# Mutational analysis of a minibinder against an AA1-like domain-containing protein

## Sequences and binding site

Target, an AA1-like domain-containing protein from leotiomyceta: MLFNAASILALAATASTAAVRRADYGSWDFSGFVSFPASGYLSYGVDATYTNSQLAAPIEVTCSYLYNPQTKTETASCSDPSFTYDFGGVRMANTISTVTLTQTVELDGNSVTVTGAQEFDWDFSSGSGRSGSAKGPIAAQTATS

Starting minibinder, 73 residues: NGFLGGGSFNKEDARELIEDTLEYWREELRKDRSREAIREARSEFRTLLSNYEDYFTPEEVRDFRRQLRRITQ

The site combined a hydrophobic patch on the target (Phe36, Tyr44, Leu42 and Tyr67) with exposed loops and the basic residues Lys72, Arg91 and Arg130. The binder's N-terminal loop lay across the patch, helix 1 faced the two arginines, and helix 2 ran past target Ala38 and Gly40 toward Lys72. All structures and effects reported here were computed, and none was confirmed by experiment. Each round mutated the running best and was compared with it.

## Helix 1 and the target's Met92 and Arg130 loops

Round 1 combined F3W, D20R, T21K and Y24W. Binder Phe3 had packed against target Leu42, Tyr44 and Tyr65, Asp20 against Arg91 and Met92, and Tyr24 against Met92 and Ser128 to Arg130, while Thr21 grazed Met92. The model predicted much looser binding. No reliable pose emerged. Two new positive charges near the target's arginines may have been repulsive, although the larger rings could also have contributed.

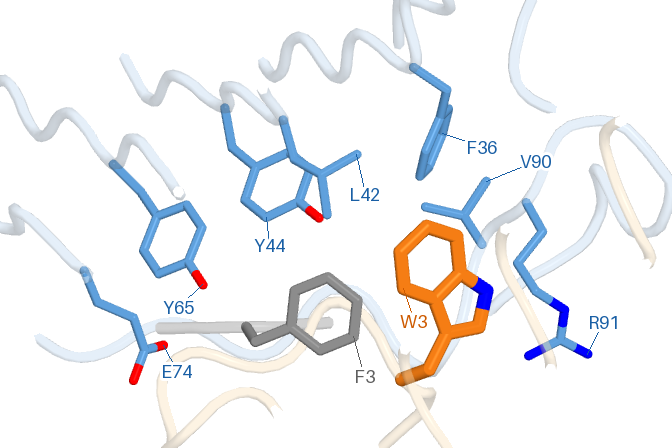
F3W overlaid on the earlier pose near target Leu42, Tyr44 and Tyr65, with the old side chain gray, the new one orange and target residues blue. Throughout, dashed lines are the polar contacts of just the one model drawn; some don't hold up in repeat predictions, and the text doesn't count them.

Round 2 paired Y24E with E44Q. Binder Tyr24 had also hydrogen-bonded to the backbone of target Ser128, and Glu44 had contacted Ala38 and formed a salt bridge with Arg130. These mutations greatly weakened predicted binding. The complex could not be placed with confidence, so any harm from the new charge at position 24 could not be separated from neutralizing Glu44.

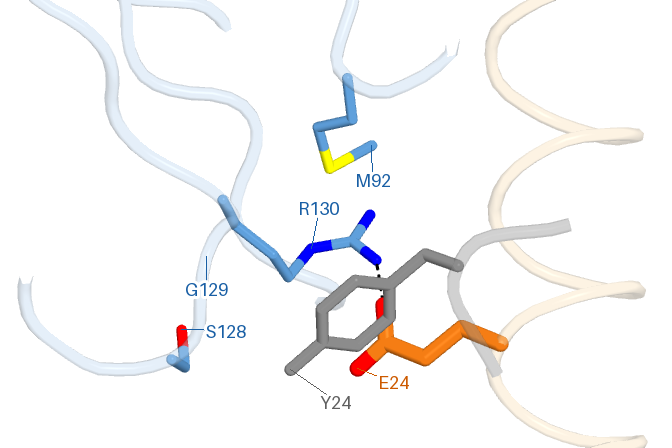
Y24E beside target Met92, Ser128, Gly129 and Arg130.

Round 3 made Y24L alone, replacing the ring that lay against target Met92 and the Ser128 loop. The predicted effect on binding was strongly favorable. Leu24 touched only target Arg130. Binder Phe3 gained a backbone hydrogen bond to target Glu74, and Glu16 and Leu17 gained packing against Arg91 and Phe36, while Asp20 lost its hydrogen bonds to the Met92 and Ala93 backbone. The smaller side chain may have let the binder settle more comfortably. Y24L entered the running best.

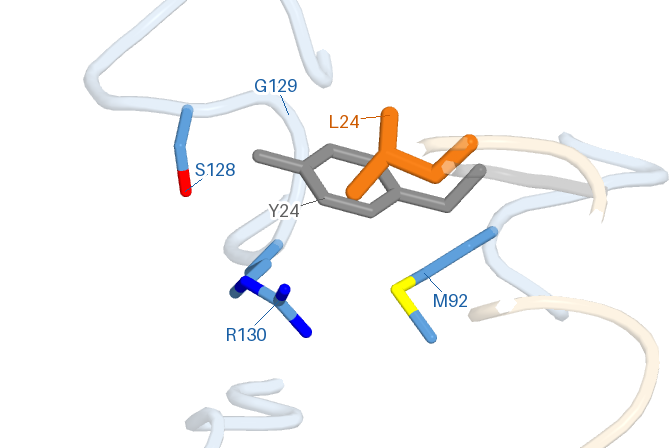
Y24L beside target Met92 and Ser128 to Arg130.

## Helix 2 and the target's Tyr67 region

Round 4 tested Y55W in helix 2, where binder Tyr55 had hydrogen-bonded to target Tyr67 and packed against Lys72. The outcome for modelled engagement of the target was a large loss. Trp55 retained only the Lys72 contact, and its bulky indole probably fitted poorly at this edge of the site.

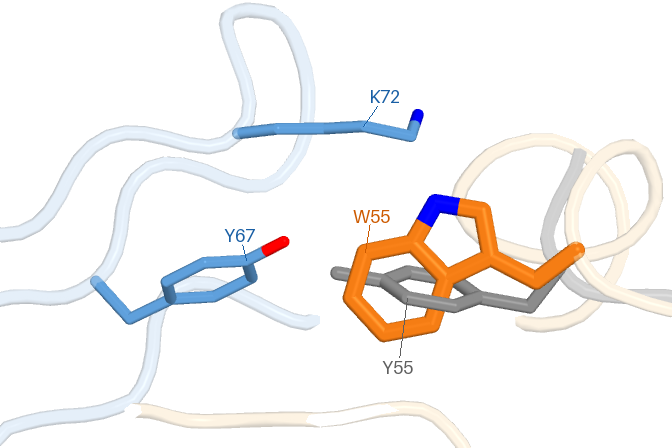
Y55W next to target Tyr67 and Lys72.

Round 5 joined E16Q and Y52V. Binder Glu16 had formed a salt bridge with target Arg91, while Tyr52 had packed against Gly40, Tyr67 and Pro69 and hydrogen-bonded to the Gly40 backbone. The pair lowered predicted affinity sharply. Gln16 still touched Arg91 but could not pair charges with it, and Val52, apparently too short, made no stable contact. Either loss may have mattered.

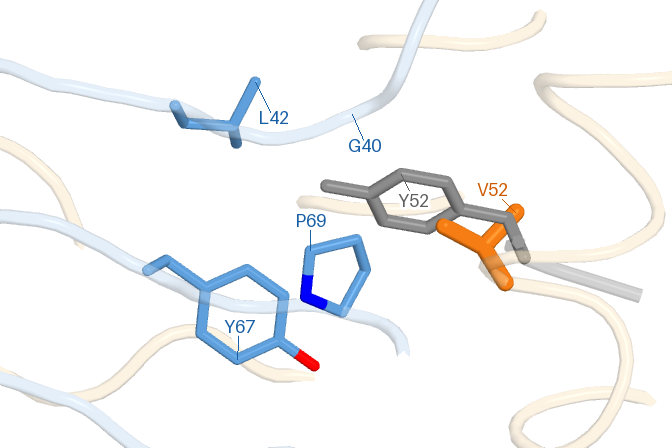
Y52V with target Gly40, Leu42, Tyr67 and Pro69.

Round 6 introduced F3L, G5K, L48Y and Y55H. Binder Phe3 had packed against target Leu42 and Tyr65, and Tyr55 against Lys72. Gly5 had brushed Tyr85 and Asp86, and Leu48 had brushed Ala38 and Gly40. For this variant, computed binding was much lower. Leu3 shifted to target Phe36, Lys5 formed a salt bridge with Asp86, and Tyr48 packed against Ala38 and Gly40. However, His55 disengaged and binder Asn1 lost target Thr84 and Tyr85, suggesting that the new contacts did not offset those displaced.

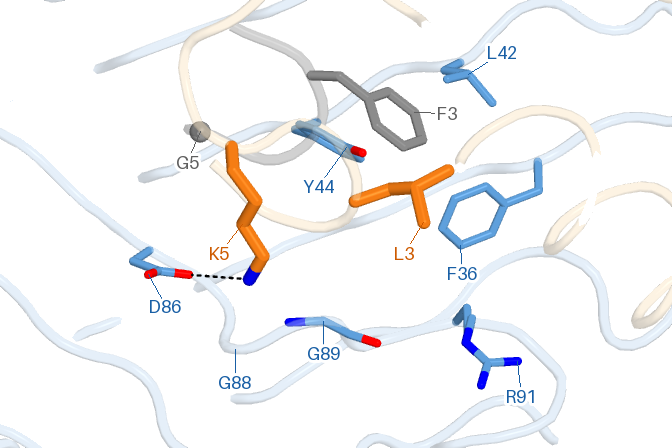
F3L and G5K, with the old binder overlaid on the new pose, near target Phe36, Leu42, Tyr44 and Asp86.

## The helices along target Phe36, Arg91 and Arg130

Round 7 combined D13A, E16D, L17Y and E40K. Binder Glu16 had paired with target Arg91 and Leu17 had packed against Phe36 and Leu42, whereas Asp13 and Glu40 had no persistent contacts. With these introduced, the model showed tighter binding. Asp16 preserved the salt bridge, and Ala13 and Lys40 remained uninvolved. Tyr17 extended the packing to target Gly40 and Met92 and hydrogen-bonded to the Pro37 backbone. A ring with a polar tip plausibly suited this mix of hydrophobic surface and exposed backbone, although its contribution was not isolated. All four mutations were carried forward.

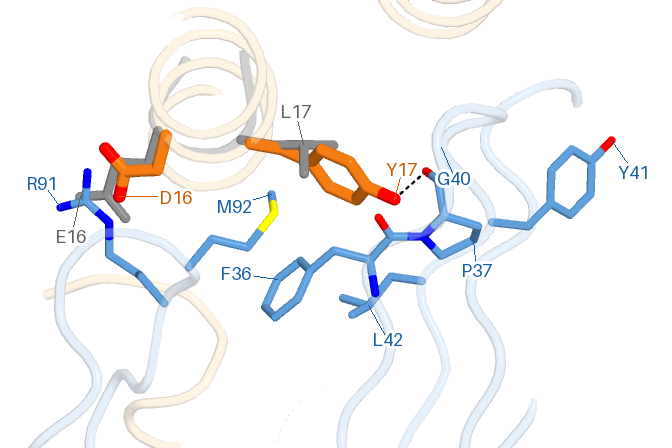
L17Y and E16D with target Phe36, Pro37, Leu42, Arg91 and Met92.

Round 8 applied E44F to the helix 2 glutamate that touched target Ala38 and paired with Arg130. This mutation greatly weakened predicted binding. Phe44 kept only the Ala38 contact. A large nonpolar ring was probably a poor neighbor for the arginine, which was left without this polar partner.

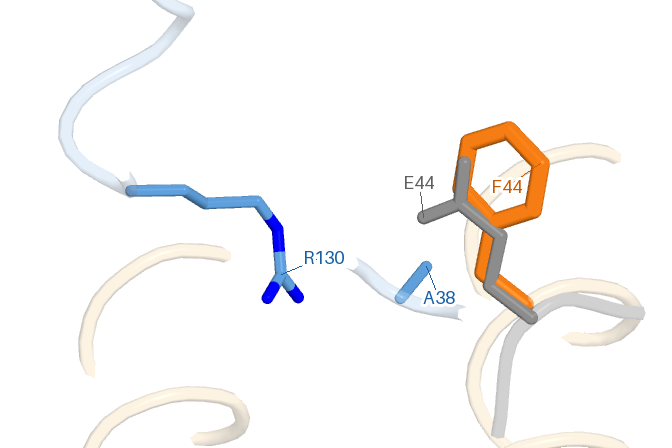
E44F beside target Ala38 and Arg130.

Round 9 comprised Y17E, D20K, L48F and Y52F. Binder Tyr17 had covered target Phe36, Leu42 and Met92, Asp20 had paired with Arg91, Leu48 had skimmed Ala38 to Gly40, and Tyr52 had bonded to the Gly40 backbone. The predicted effect was strongly unfavorable. No dependable pose was obtained. An acid on the hydrophobic patch and a lysine facing Arg91 were both plausible causes.

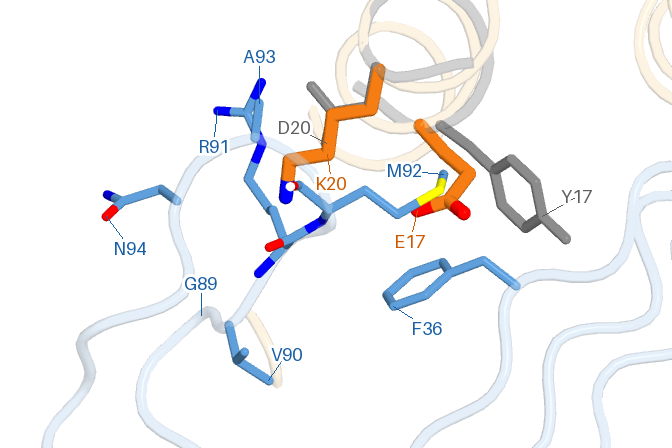
Y17E and D20K overlaid on the earlier pose near target Phe36, Arg91 and Met92.

Round 10 made D16Q alone, at the binder aspartate that packed against and paired with target Arg91. The outcome for computed engagement was a loss. Gln16 kept the packing without the salt bridge. Since both glutamate and aspartate had formed that bridge, charge appeared to matter more here than length.

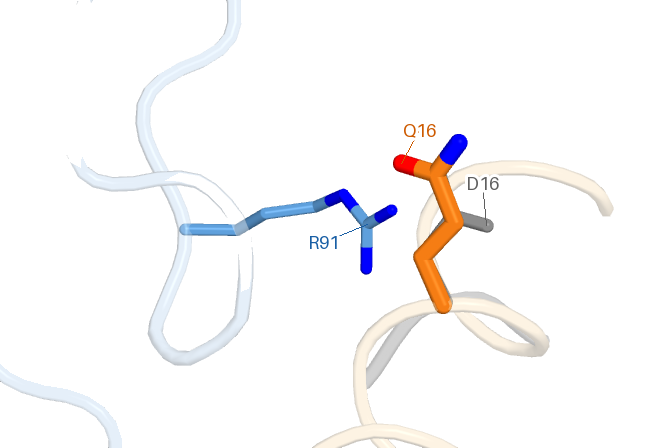
D16Q next to target Arg91.

## The N-terminal loop and the target's Leu42 and Tyr67 patch

Round 11 paired F9Y with L24A. Binder Phe9 had rested on target Leu42 and Tyr67, and Leu24 on Gly129 and Arg130. Together they lowered predicted affinity sharply. The resulting pose was too uncertain to interpret. The added hydroxyl may have been awkward on the patch, or alanine too small to replace the leucine.

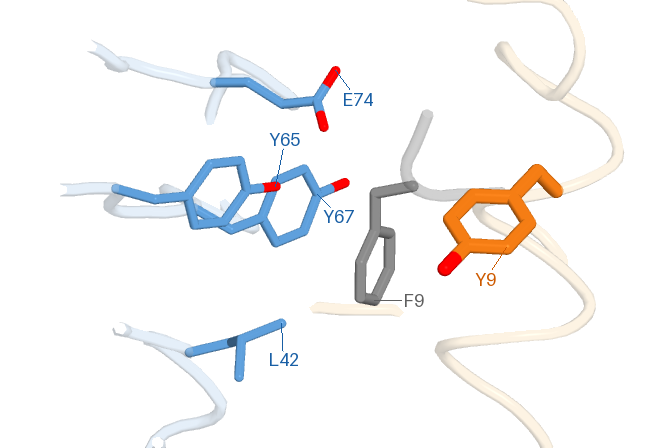
F9Y overlaid on the earlier pose near target Leu42, Tyr65, Tyr67 and Glu74.

Round 12 tested Y55F, removing the binder hydroxyl that bonded to target Tyr67 from the ring that lay against Lys72. For this mutation, predicted binding was about steady. Phe55 only brushed both residues, while binder Phe9 gained contact with target Glu74. The hydrogen bond thus seemed dispensable, which pointed to size or shape as the problem with tryptophan. The running best kept Tyr55.

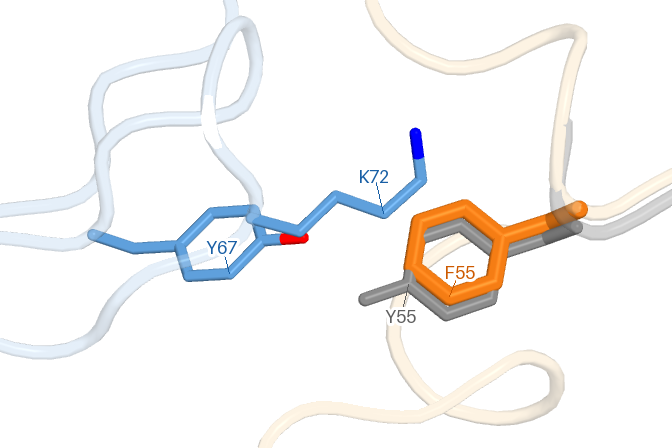
Y55F next to target Tyr67 and Lys72.

Round 13 applied F9D to the binder ring on target Leu42 and Tyr67. The model showed looser binding. Asp9 made no lasting contact, although binder Phe3 and Leu4 picked up Tyr67 and Leu42 respectively. This rearrangement apparently did not make up for replacing a hydrophobic ring with a small charged group.

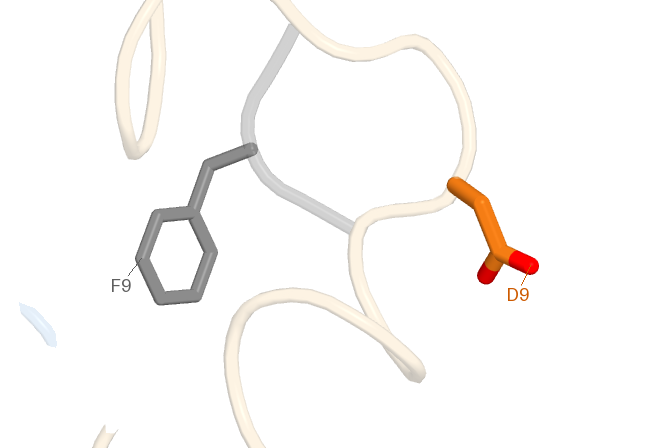
F9D, with the old binder overlaid on the new pose and no target residue near enough to be drawn.

Round 14 tried F9I at the same contact with target Leu42 and Tyr67. It weakened predicted binding. Ile9 reached only Tyr67, binder Asn51 lost its hydrogen bond to target Gln70, and Tyr55 left Lys72. Hydrophobicity alone seemed insufficient, perhaps because a flat ring was better able to span the patch.

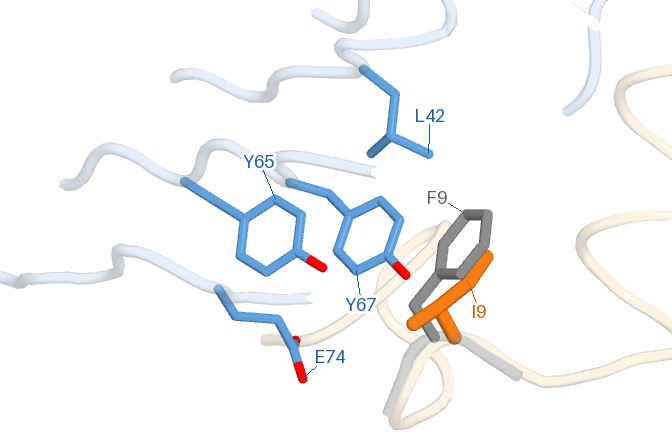
F9I with target Leu42, Tyr65, Tyr67 and Glu74.

Round 15 combined L4I, F9R, L24W and T47S. Binder Leu4 had packed against target Tyr44, Phe87, Gly89 and Val90, with a backbone hydrogen bond to Phe87. Phe9 had covered Leu42 and Tyr67, Leu24 had touched Gly129 and Arg130, and Thr47 had grazed Ser39. The computed effect on binding was unfavorable. Ile4 merely brushed target Tyr85, Arg9 retained only Tyr67, and Ser47 lost contact. Trp24 bonded to the Ser128 backbone and touched Arg130, but this probably could not offset the lost hydrophobic packing.

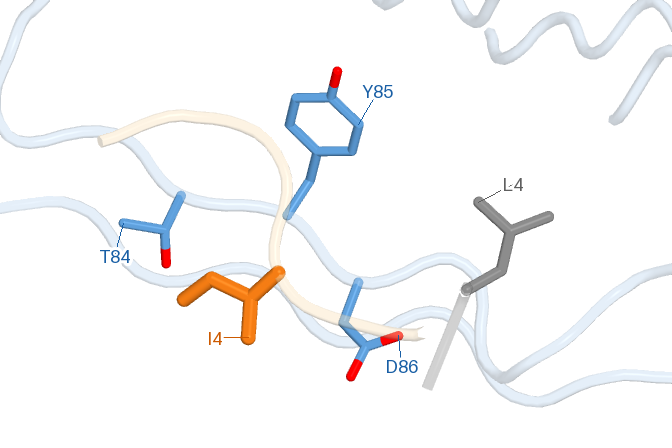
L4I, with the old binder overlaid on the new pose, near target Thr84, Tyr85 and Asp86.

## Polar and aromatic contacts around the site

Round 16 introduced G5K, D20N, E28Q and Y52F. Binder Gly5 and Glu28 had lain at the fringes of target Asp86 and Ser128. Asp20 had paired with Arg91 and touched Met92 and Ala93, and Tyr52 had engaged Gly40, Tyr67 and Pro69. The outcome for predicted engagement was a loss. Lys5 remained marginal and Gln28 bonded to the Ser128 backbone. Asn20 kept only packing against Arg91, while Phe52 lost Tyr67 and the Gly40 hydrogen bond. Losing the charge, the hydroxyl or both may have been responsible.

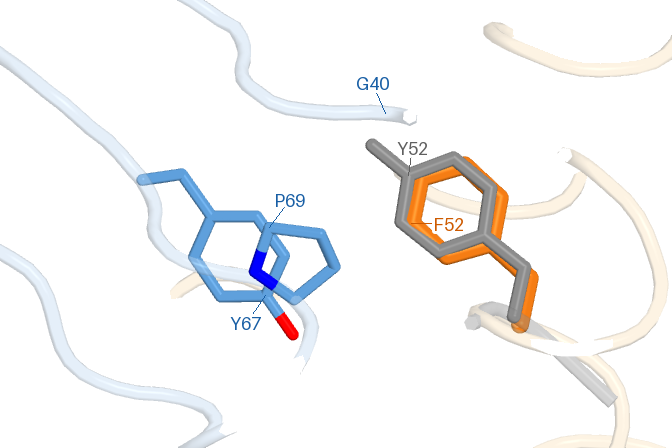
Y52F with target Gly40, Tyr67 and Pro69.

Round 17 paired T21S with T72V. Binder Thr21 had only grazed target Met92, and Thr72, in helix 3, had no regular target contact. The pair raised predicted affinity. Ser21 hydrogen-bonded to target Arg130, binder Glu44 lost its salt bridge to that residue, and Val72 remained out of contact. Serine may have offered the arginine an alternative polar partner, although an indirect effect of Val72 could not be excluded. Both mutations joined the running best.

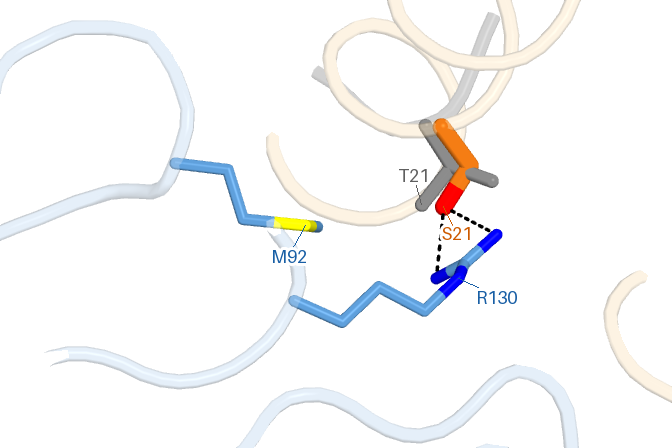
T21S beside target Met92 and Arg130.

Round 18 joined N1W and Y52I. Binder Asn1 had bonded to the backbone of target Phe83 and Tyr85 and packed against Thr84 and Tyr85, while Tyr52 had engaged Gly40, Tyr67 and Pro69. For this pair, modelled binding was lower. Neither new residue held a contact, and binder Phe3 and Leu4 lost backbone bonds to target Glu74 and Phe87. Despite a new bond from binder Ser8 to Glu74, both the loop and helix 2 appeared less well anchored.

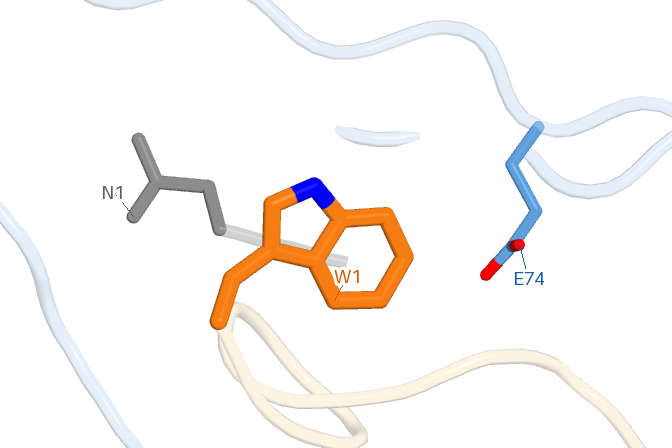
N1W, with the old binder overlaid on the new pose, near target Glu74.

Round 19 comprised F9I, Y17M, D54E and Y55F. Binder Phe9 had covered target Leu42 and Tyr67, Tyr17 had spanned Phe36 to Met92 across the patch, Asp54 had paired with Lys72, and Tyr55 had bonded to Tyr67. The model showed looser binding. Glu54 kept the salt bridge and Phe55 just reached Tyr67. Ile9 gained backbone bonds to target Tyr65 and Glu74 but lost Leu42, and Met17 retained only Phe36 and Leu42. Reduced aromatic coverage was a likely cause, consistent with F9I alone.

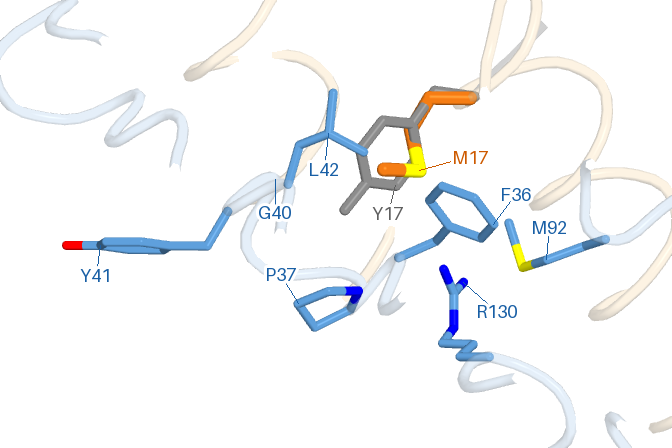
Y17M with target Phe36, Pro37, Gly40, Leu42 and Met92.

## Final design and requirements of the site

The overall best design came from round 17 and carried D13A, E16D, L17Y, T21S, Y24L, E40K and T72V. Its interface was modelled with confidence, and it was predicted to bind far better than the start.

Final sequence: NGFLGGGSFNKEAARDYIEDSLELWREELRKDRSREAIRKARSEFRTLLSNYEDYFTPEEVRDFRRQLRRIVQ

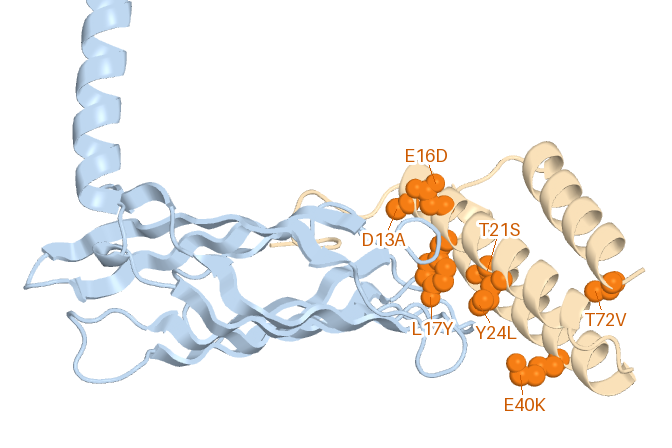
The final complex, with the target pale blue, the binder pale orange and side chains that differ from the start as orange spheres.

The predictions favored broad coverage of the target's hydrophobic patch, with binder Phe9 across Leu42 and Tyr67 and Leu4 against Tyr44, Phe87 and Val90, supported by Asn1 and Phe3. Tyrosines at binder positions 17 and 52 combined packing with hydrogen bonds to the target backbone, although both were varied only alongside other mutations. Position 55 accepted tyrosine or phenylalanine.

At the target's basic residues, the predictions favored acids at binder positions 16 and, less certainly, 20, facing Arg91, and the best design kept Asp54 opposite Lys72. Target Arg130 was best served by leucine rather than tyrosine at binder position 24, with polar neighbors such as Ser21 and Glu44. They argued against phenylalanine at binder position 44, tryptophan at 55, a neutral amide at 16, and aspartate or isoleucine at 9. On evidence from combined mutations only, they also disfavored positive charge at 20 and short, branched side chains at 52.